A methionine sits on a loop of the target, an FHA domain-containing protein from Mycobacterium, among acidic residues, arginines and a neighbouring histidine-proline pair. The binder is an 80-residue, three-helix minibinder. All structures here are modelled, and every outcome is a comparison of predictions rather than a measurement.

Target: MTRAPQPVLTVRTGPVQRTFSAGRDVIVGSDMAADLRIAHPLVGRAHLLLRFEQGNWIAIDNNSPNGIFVDGRRVPLVDIHDGLTVNLARPDGPRVAFEVGHHQGIVGLIPETDRIPAAEPPPPSPPGCR

Starting binder: QEERRRRQEEEWRQYEEQFDAEYDQSRAQFQQQYAQMLAQGMTDEEIQRAALRRDEEFERRFYALPPAQREWFRRRRQQQ

Predicted structure:
């Protein structure tokens, strides 16, 4: 039936863009099981963790080997606002950009089973395209 | 039933360990080439593309696993 709009987070790295709903943590990293894969050799397997908590998205350095950076400064975590950009592994390393939004989930979508996390695995190669 | 489930999880754990070790070795090999790639003028975007090509076999193997096994992988990553 009618539900409140769900918080969503759109995450972009290079040509790849994925949209995630709140409700489970999102992993960004080089691991095959990551929700958004960045294959860069300096990016850790589960480098960046994205979490929706108490009405706000948070980007967390998930014990990565090289850290995350905002405006060139290494931080352990940062609140995500619309338009935030984070660099992984180096102050000028791979860039991850965020767009904060809300989605009317059920109204425009068909199966409820398909309204799980928007981070569906890509088809095998090429991973940068779906 | 319970014993079959235990054997299944043991098999998945052993597969996970082997898969991760092979992928770690592949990534380490690629990391040894990283400085030369930069010196040759490759951009981060080009380096990521090369890494993705190197990952193609691992990607095929991962997505060939049953969905339950892939979800098991994901849960183990998040329960650090």
């Amino acid at each position: 039936m009618t539900r409140a709009p769900q918080p969503v987070l759109t995450v972009r790295t290079g040509p790849v863009q994925r949209t995630f709903s709140a409700g489970r943590d999102v992993i960004v990293g080089s691991d095959m099981a990551a929700d958004l894969r960045i294959a860069h050799p300096l990016v850790g397997r589960a480098h960046l963790l994205l979490r929706f908590e108490q009405g706000n998205w948070i980007a967390i350095d998930n014990n990565s080997p090289n850290g995350i950076f905002v405006d060139g400064r290494r931080v352990p975590l940062v609140d995500i606002h619309d338009g935030l950009t984070v660099n992984l592994a180096r102050p000028d390393g791979p860039r991850v950009a965020f767009e904060v939004g809300h989605h009317q989930g059920i109204v425009g979508l068909i199966p409820e089973t398909d309204r799980i996390p928007a981070a569906e695995p890509p088809p095998p190669s090429p991973p940068g395209c779906r | 039933q319970e014993e079959r489930r235990r054997r299944q999880e043991e098999e998945w754990r052993q597969y996970e360990e082997q898969f991760d070790a092979e992928y770690d070795q592949s990534r380490a090999q690629f990391q040894q080439q990283y400085a030369q790639m930069l010196a040759q003028g490759m951009t981060d975007e080009e380096i990521q593309r090369a890494a993705l090509r190197r990952d193609e076999e691992f990607e095929r193997r991962f997505y060939a696993l049953p969905p339950a096994q892939r979800e098991w992988f994901r849960r183990r990553r998040q329960q650090q």

Each trial mutates the working design, the best binder so far. Residues belong to the binder unless marked as the target's.

## Trial 1

Q: What does R27Q/Y34F/D44N do to the starting binder?

A: It brings a predicted loss. In helix 1, Q27 gives up arginine's hydrogen bonds to target S30, P41 and V43, and F34 cannot hydrogen-bond to target R90. In helix 2, N44 trades a salt bridge with that arginine for a bond to target D92's backbone. Their separate effects are unresolved.

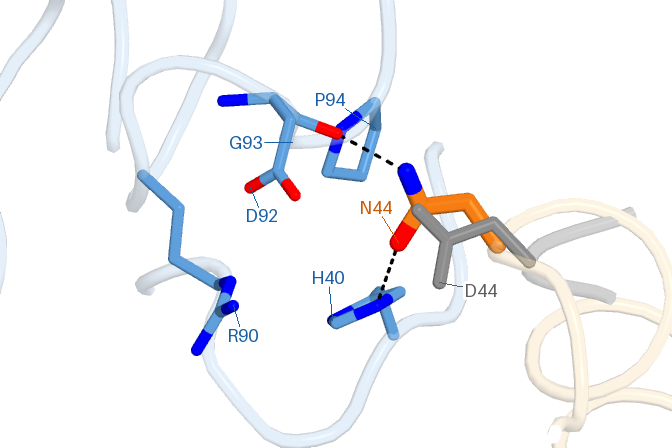
D44N beside target H40, R90 and D92, with the old side chain gray, the new one orange and target residues blue. Here and below, any dashes link polar atoms that lie close in one sampled model; some don't hold up in repeat predictions, and the text doesn't count them.

## Trial 2

Q: How does L52F fare in helix 2?

A: The prediction is essentially unchanged. The ring keeps leucine's contact with target A39 and reaches target R37, but two hydrogen bonds from helix 1 disappear, perhaps offsetting this. L52 stays.

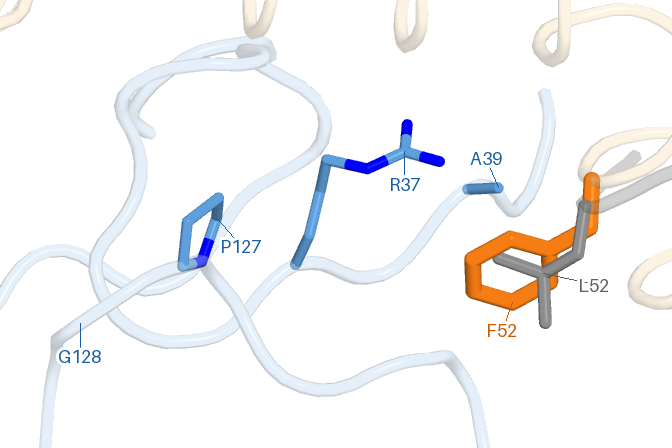
L52F with target R37 and A39.

## Trial 3

Q: What follows from E56L/R60F/F62L in helix 2?

A: A large predicted loss, with no reliable binding arrangement to inspect. Only F62 had steady contacts, against target M32 and A33, so shrinking it is a plausible cause, though not isolated here.

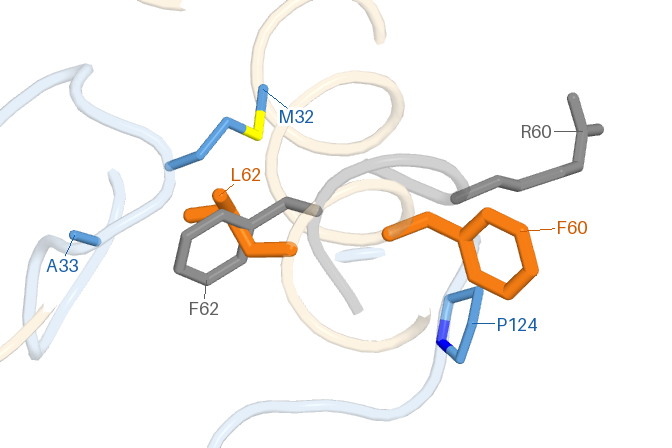
R60F/F62L laid onto the earlier pose, near target M32, A33 and P124.

## Trial 4

Q: Where does E45R/Y63E/R77G leave the design?

A: At a predicted loss. Binder position 45 makes no lasting contact either way, and Y63 only grazed the target. Glycine removes R77's salt bridge to target D31 and may loosen helix 3, making it the likeliest suspect.

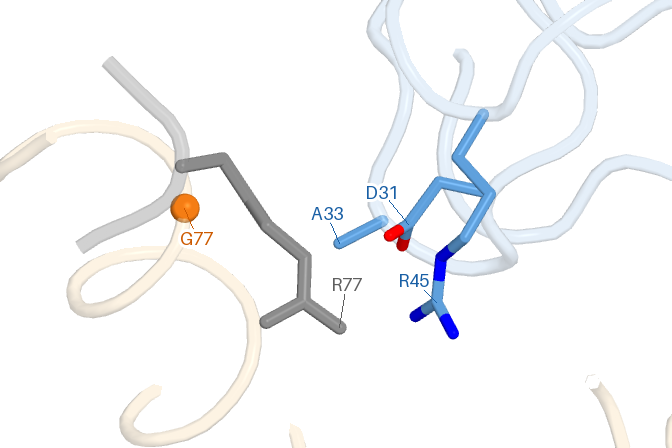
R77G with target D31, A33 and R45.

## Trial 5

Q: What happens when Y23F removes a hydroxyl from helix 1?

A: A predicted gain results. The ring still rests on target M32 but loses its hydrogen bond to target S30's backbone. Meanwhile R27 adds bonds to the backbone of target A39 and H40, suggesting that the missing hydroxyl lets it settle better. Y23F joins the working design.

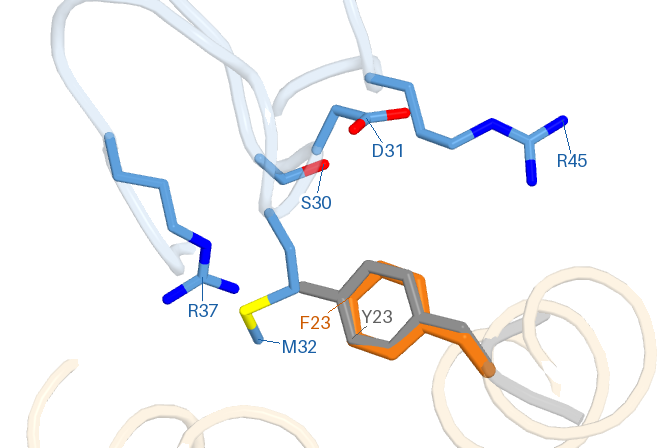
Y23F with target S30, D31 and M32.

## Trial 6

Q: What does lengthening an acid with D20E do?

A: It gives a predicted loss. D20, in helix 1, only brushed target R45, whereas glutamate approaches the like-charged target D31. Repulsion may contribute, and R27 also loses its two new backbone bonds.

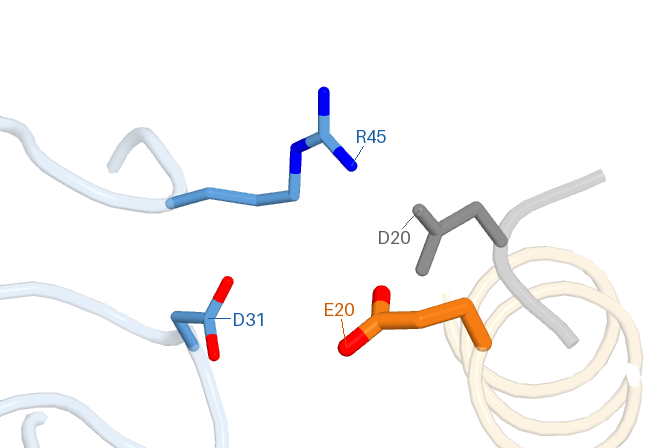
D20E with target D31 and R45.

## Trial 7

Q: How does D44N behave alone?

A: The prediction holds level. Asparagine keeps the hydrogen bond to target H40 and adds contacts with target D92 and G93, apparently balancing the lost salt bridge to target R90. Y34's bond to that arginine also goes. D44 stays.

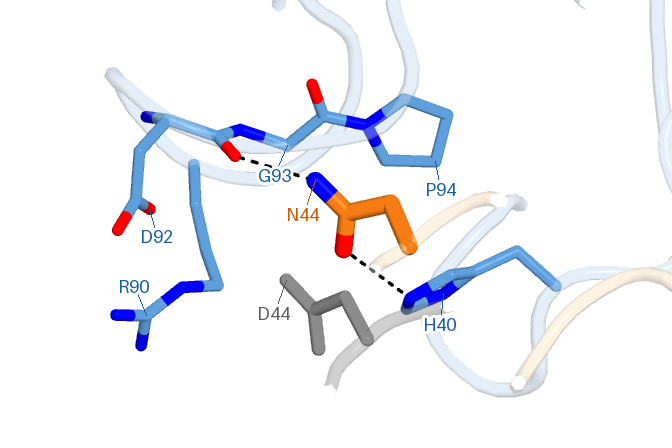
D44N with target H40, R90, D92 and G93.

## Trial 8

Q: What comes of Y34F/L38I/F58G?

A: The outcome is a predicted loss. F34 still lies against target H40, P41 and L42, without the bond to target R90, but trial 7 shed that bond harmlessly. Positions 38 and 58 remain marginal contacts. Glycine may destabilize helix 2, though the contacts cannot settle the cause.

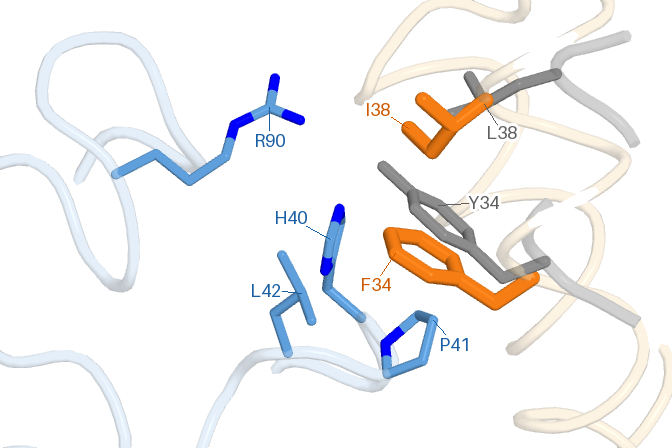
Y34F/L38I near target H40, P41, L42 and R90, with the old binder laid onto the new pose.

## Trial 9

Q: What if D20N removes a charge from helix 1?

A: There is no appreciable predicted change. Aspartate's glancing contact with target R45 vanishes, and apparently it contributed little. D20 is retained.

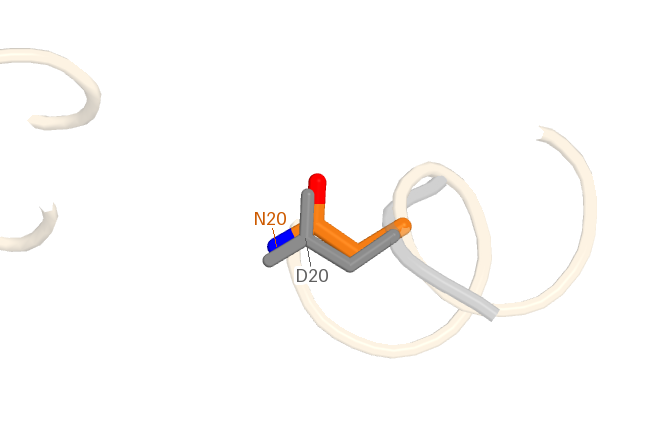
D20N, with the old binder laid onto the new pose and no target residue near enough to draw.

## Trial 10

Q: How does Q48E play out in helix 2?

A: As a predicted gain. Glutamine only skimmed the target, while glutamate nestles against target A39 and H40 and hydrogen-bonds to the alanine's backbone. A carboxylate is a strong acceptor for backbone NH groups, which may explain the result. Q48E is carried forward.

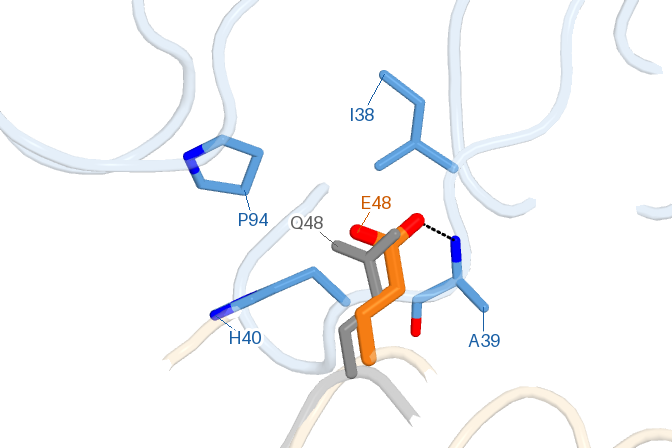
Q48E with target I38, A39, H40 and P94.

## Trial 11

Q: What does R74I change in helix 3?

A: Very little in the prediction. R74 formed a salt bridge with target D35 but sat near the like-charged target R24. Isoleucine merely grazes target A33, so losing attraction and repulsion together may cancel out. R74 stays.

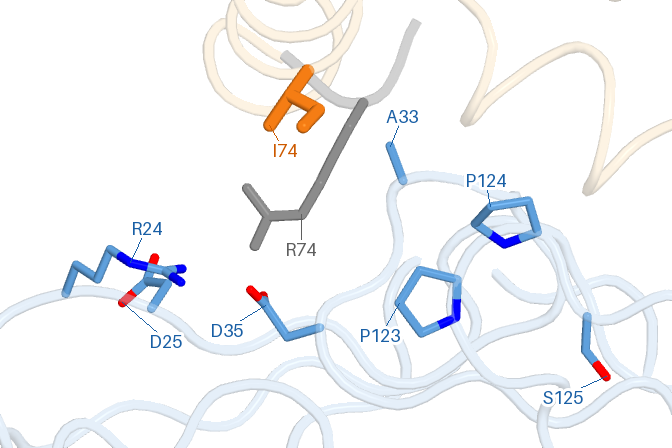
R74I with target R24, A33 and D35.

## Trial 12

Q: How does helix 1 take D20N/R27K/F30V?

A: With a predicted loss. N20 drops a salt bridge that D20 makes to target R45 in the working design, and V30 still touches target P41. K27 bonds to the backbone of target P41 and V43 but misses target S30, A39 and H40. Lysine's smaller bonding capacity may matter, though it is not tested alone.

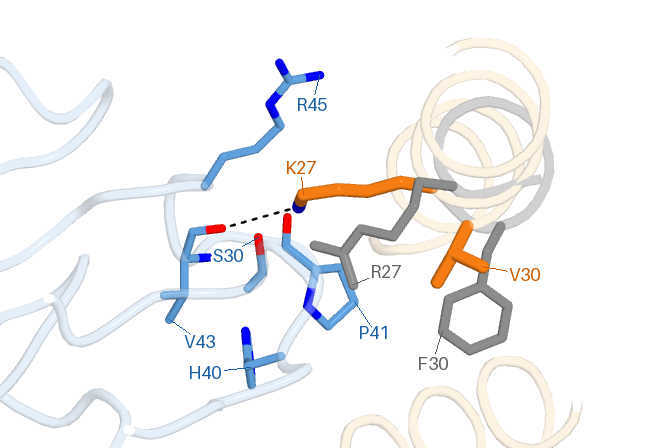
R27K/F30V near target S30, P41 and V43, with the old binder laid onto the new pose.

## Trial 13

Q: What does reversing a charge with R27D do?

A: It causes a large predicted loss. Aspartate makes none of arginine's bonds to target S30, A39, H40 and V43, and the binder shifts. This loop seems to need a long hydrogen-bond donor for its backbone carbonyls, which a short acid cannot supply.

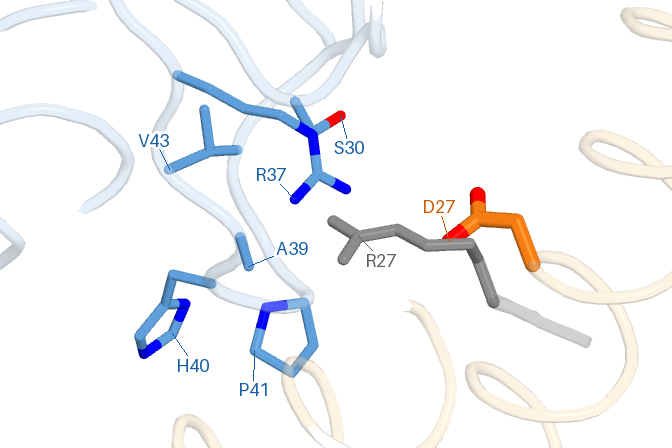
R27D with target S30, A39, H40 and V43.

## Trial 14

Q: What is the effect of D20N/D44N/Q78E?

A: Together they yield a predicted gain. N20 leaves target R45, and N44 again exchanges target R90 for target D92 and G93. In helix 3, E78 replaces a bond to target D25's backbone with a salt bridge to target R24. The first two were neutral singly on an earlier design, which hints at Q78E without isolating it. All three enter the working design.

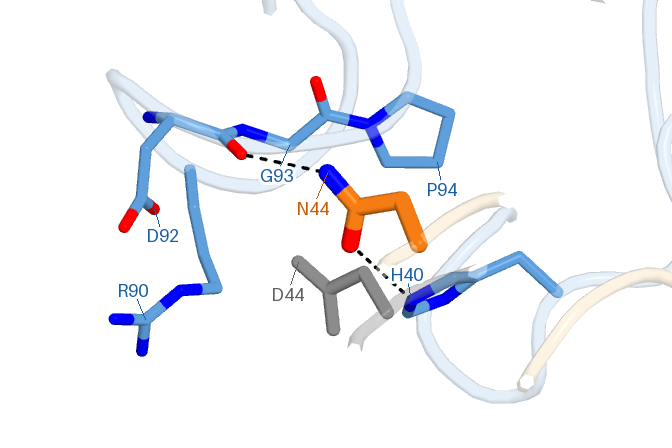
D44N with target H40, R90, D92 and G93.

## Trial 15

Q: How does the interface respond to A51I in helix 2?

A: The predicted loss is large. Alanine fitted against target A39; isoleucine also reaches target P41, but the binder moves and I47 loses target H40 and P41. The branched side chain probably overfills a tight space.

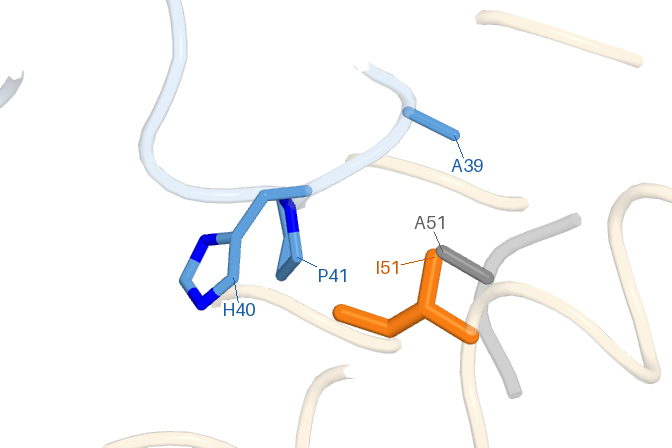
A51I with target A39, H40 and P41.

## Trial 16

Q: What results from R27K/R70H/E71Q?

A: A large predicted loss. The binder is displaced, and K27 keeps hydrogen bonds only to target S30 and V43. In helix 3, Q71 forfeits a salt bridge to target R24, while position 70 has no steady partner either way. Both lost interactions could contribute.

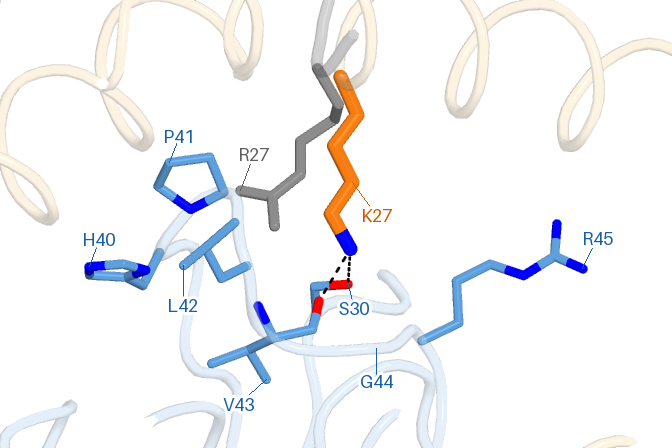
R27K with target S30, H40, P41 and V43.

## Trial 17

Q: What does F62L do by itself?

A: It produces a large predicted loss. Phenylalanine covered target M32 and A33, whereas leucine scarcely reaches the methionine, and the binder slips. The broad ring appears to anchor this patch, consistent with trial 3.

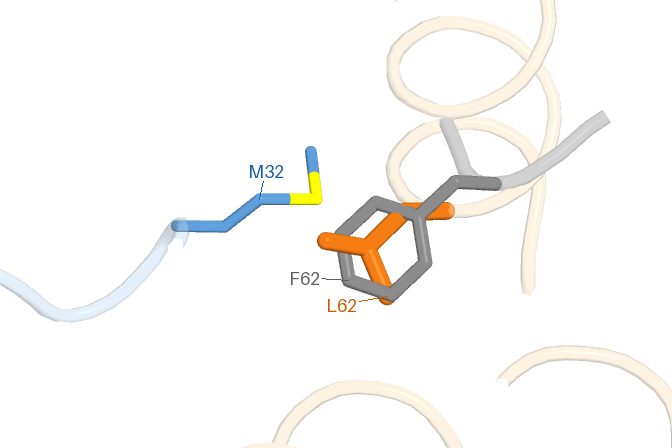
F62L beside target M32, with the old binder laid onto the new pose.

## Trial 18

Q: And E59V, in helix 2?

A: This is a predicted loss. Both side chains touch target M32, so the local contacts do not explain it. R74 and R77 lose some packing, and valine's poor helix-forming tendency may play a part.

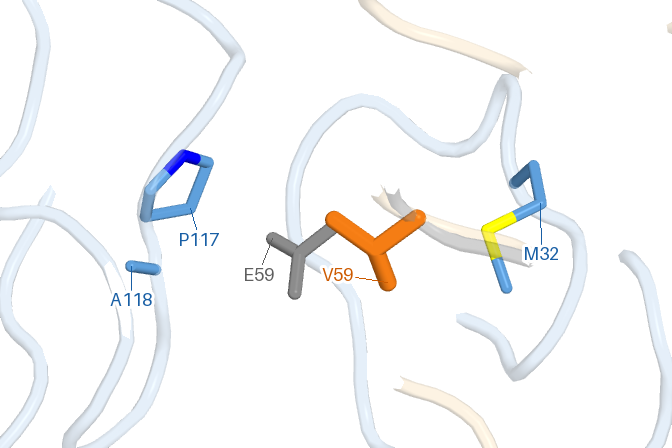
E59V with target M32, P117 and A118.

## What this target wants

The best design comes from trial 14 and carries D20N/Y23F/D44N/Q48E/Q78E, a large predicted gain over the start, with a confidently modelled interface.

Final binder: QEERRRRQEEEWRQYEEQFNAEFDQSRAQFQQQYAQMLAQGMTNEEIERAALRRDEEFERRFYALPPAQREWFRRRREQQ

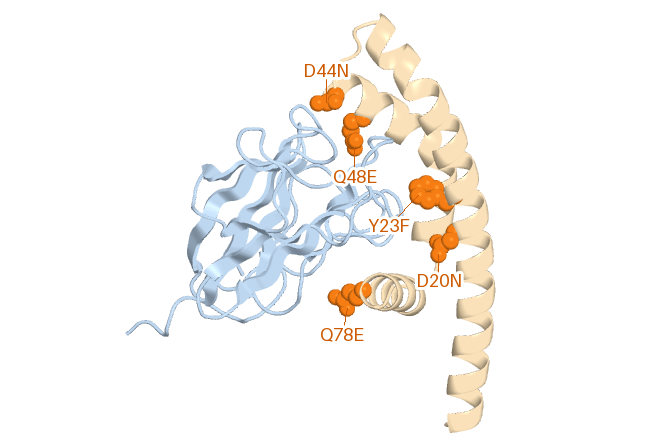
The final complex, target pale blue and binder pale orange, with side chains that differ from the start as orange spheres.

The predictions favor aromatic rings around target M32, especially F62, with phenylalanine preferred over tyrosine at binder position 23. Along the target loop from A39 to V43, they favor R27 donating hydrogen bonds to the backbone, E48 bonding to it from helix 2, and a small alanine at 51. F30, Y34 and I47 pack around target H40 and P41, though none was changed alone.

The favored design also pairs charges: D24 with target R45, D55 with target R37, R77 with target D31, and E71 and E78 with target R24. Their individual worth is untested. Positions 44, 52 and 74 tolerate the substitutions tried, as does position 20 with asparagine.

The predictions argue against replacing R27, shrinking F62, adding bulk at 51, and placing glutamate at 20 or valine at 59. Glycine in the helices also looks unfavorable, though it appears only alongside other mutations.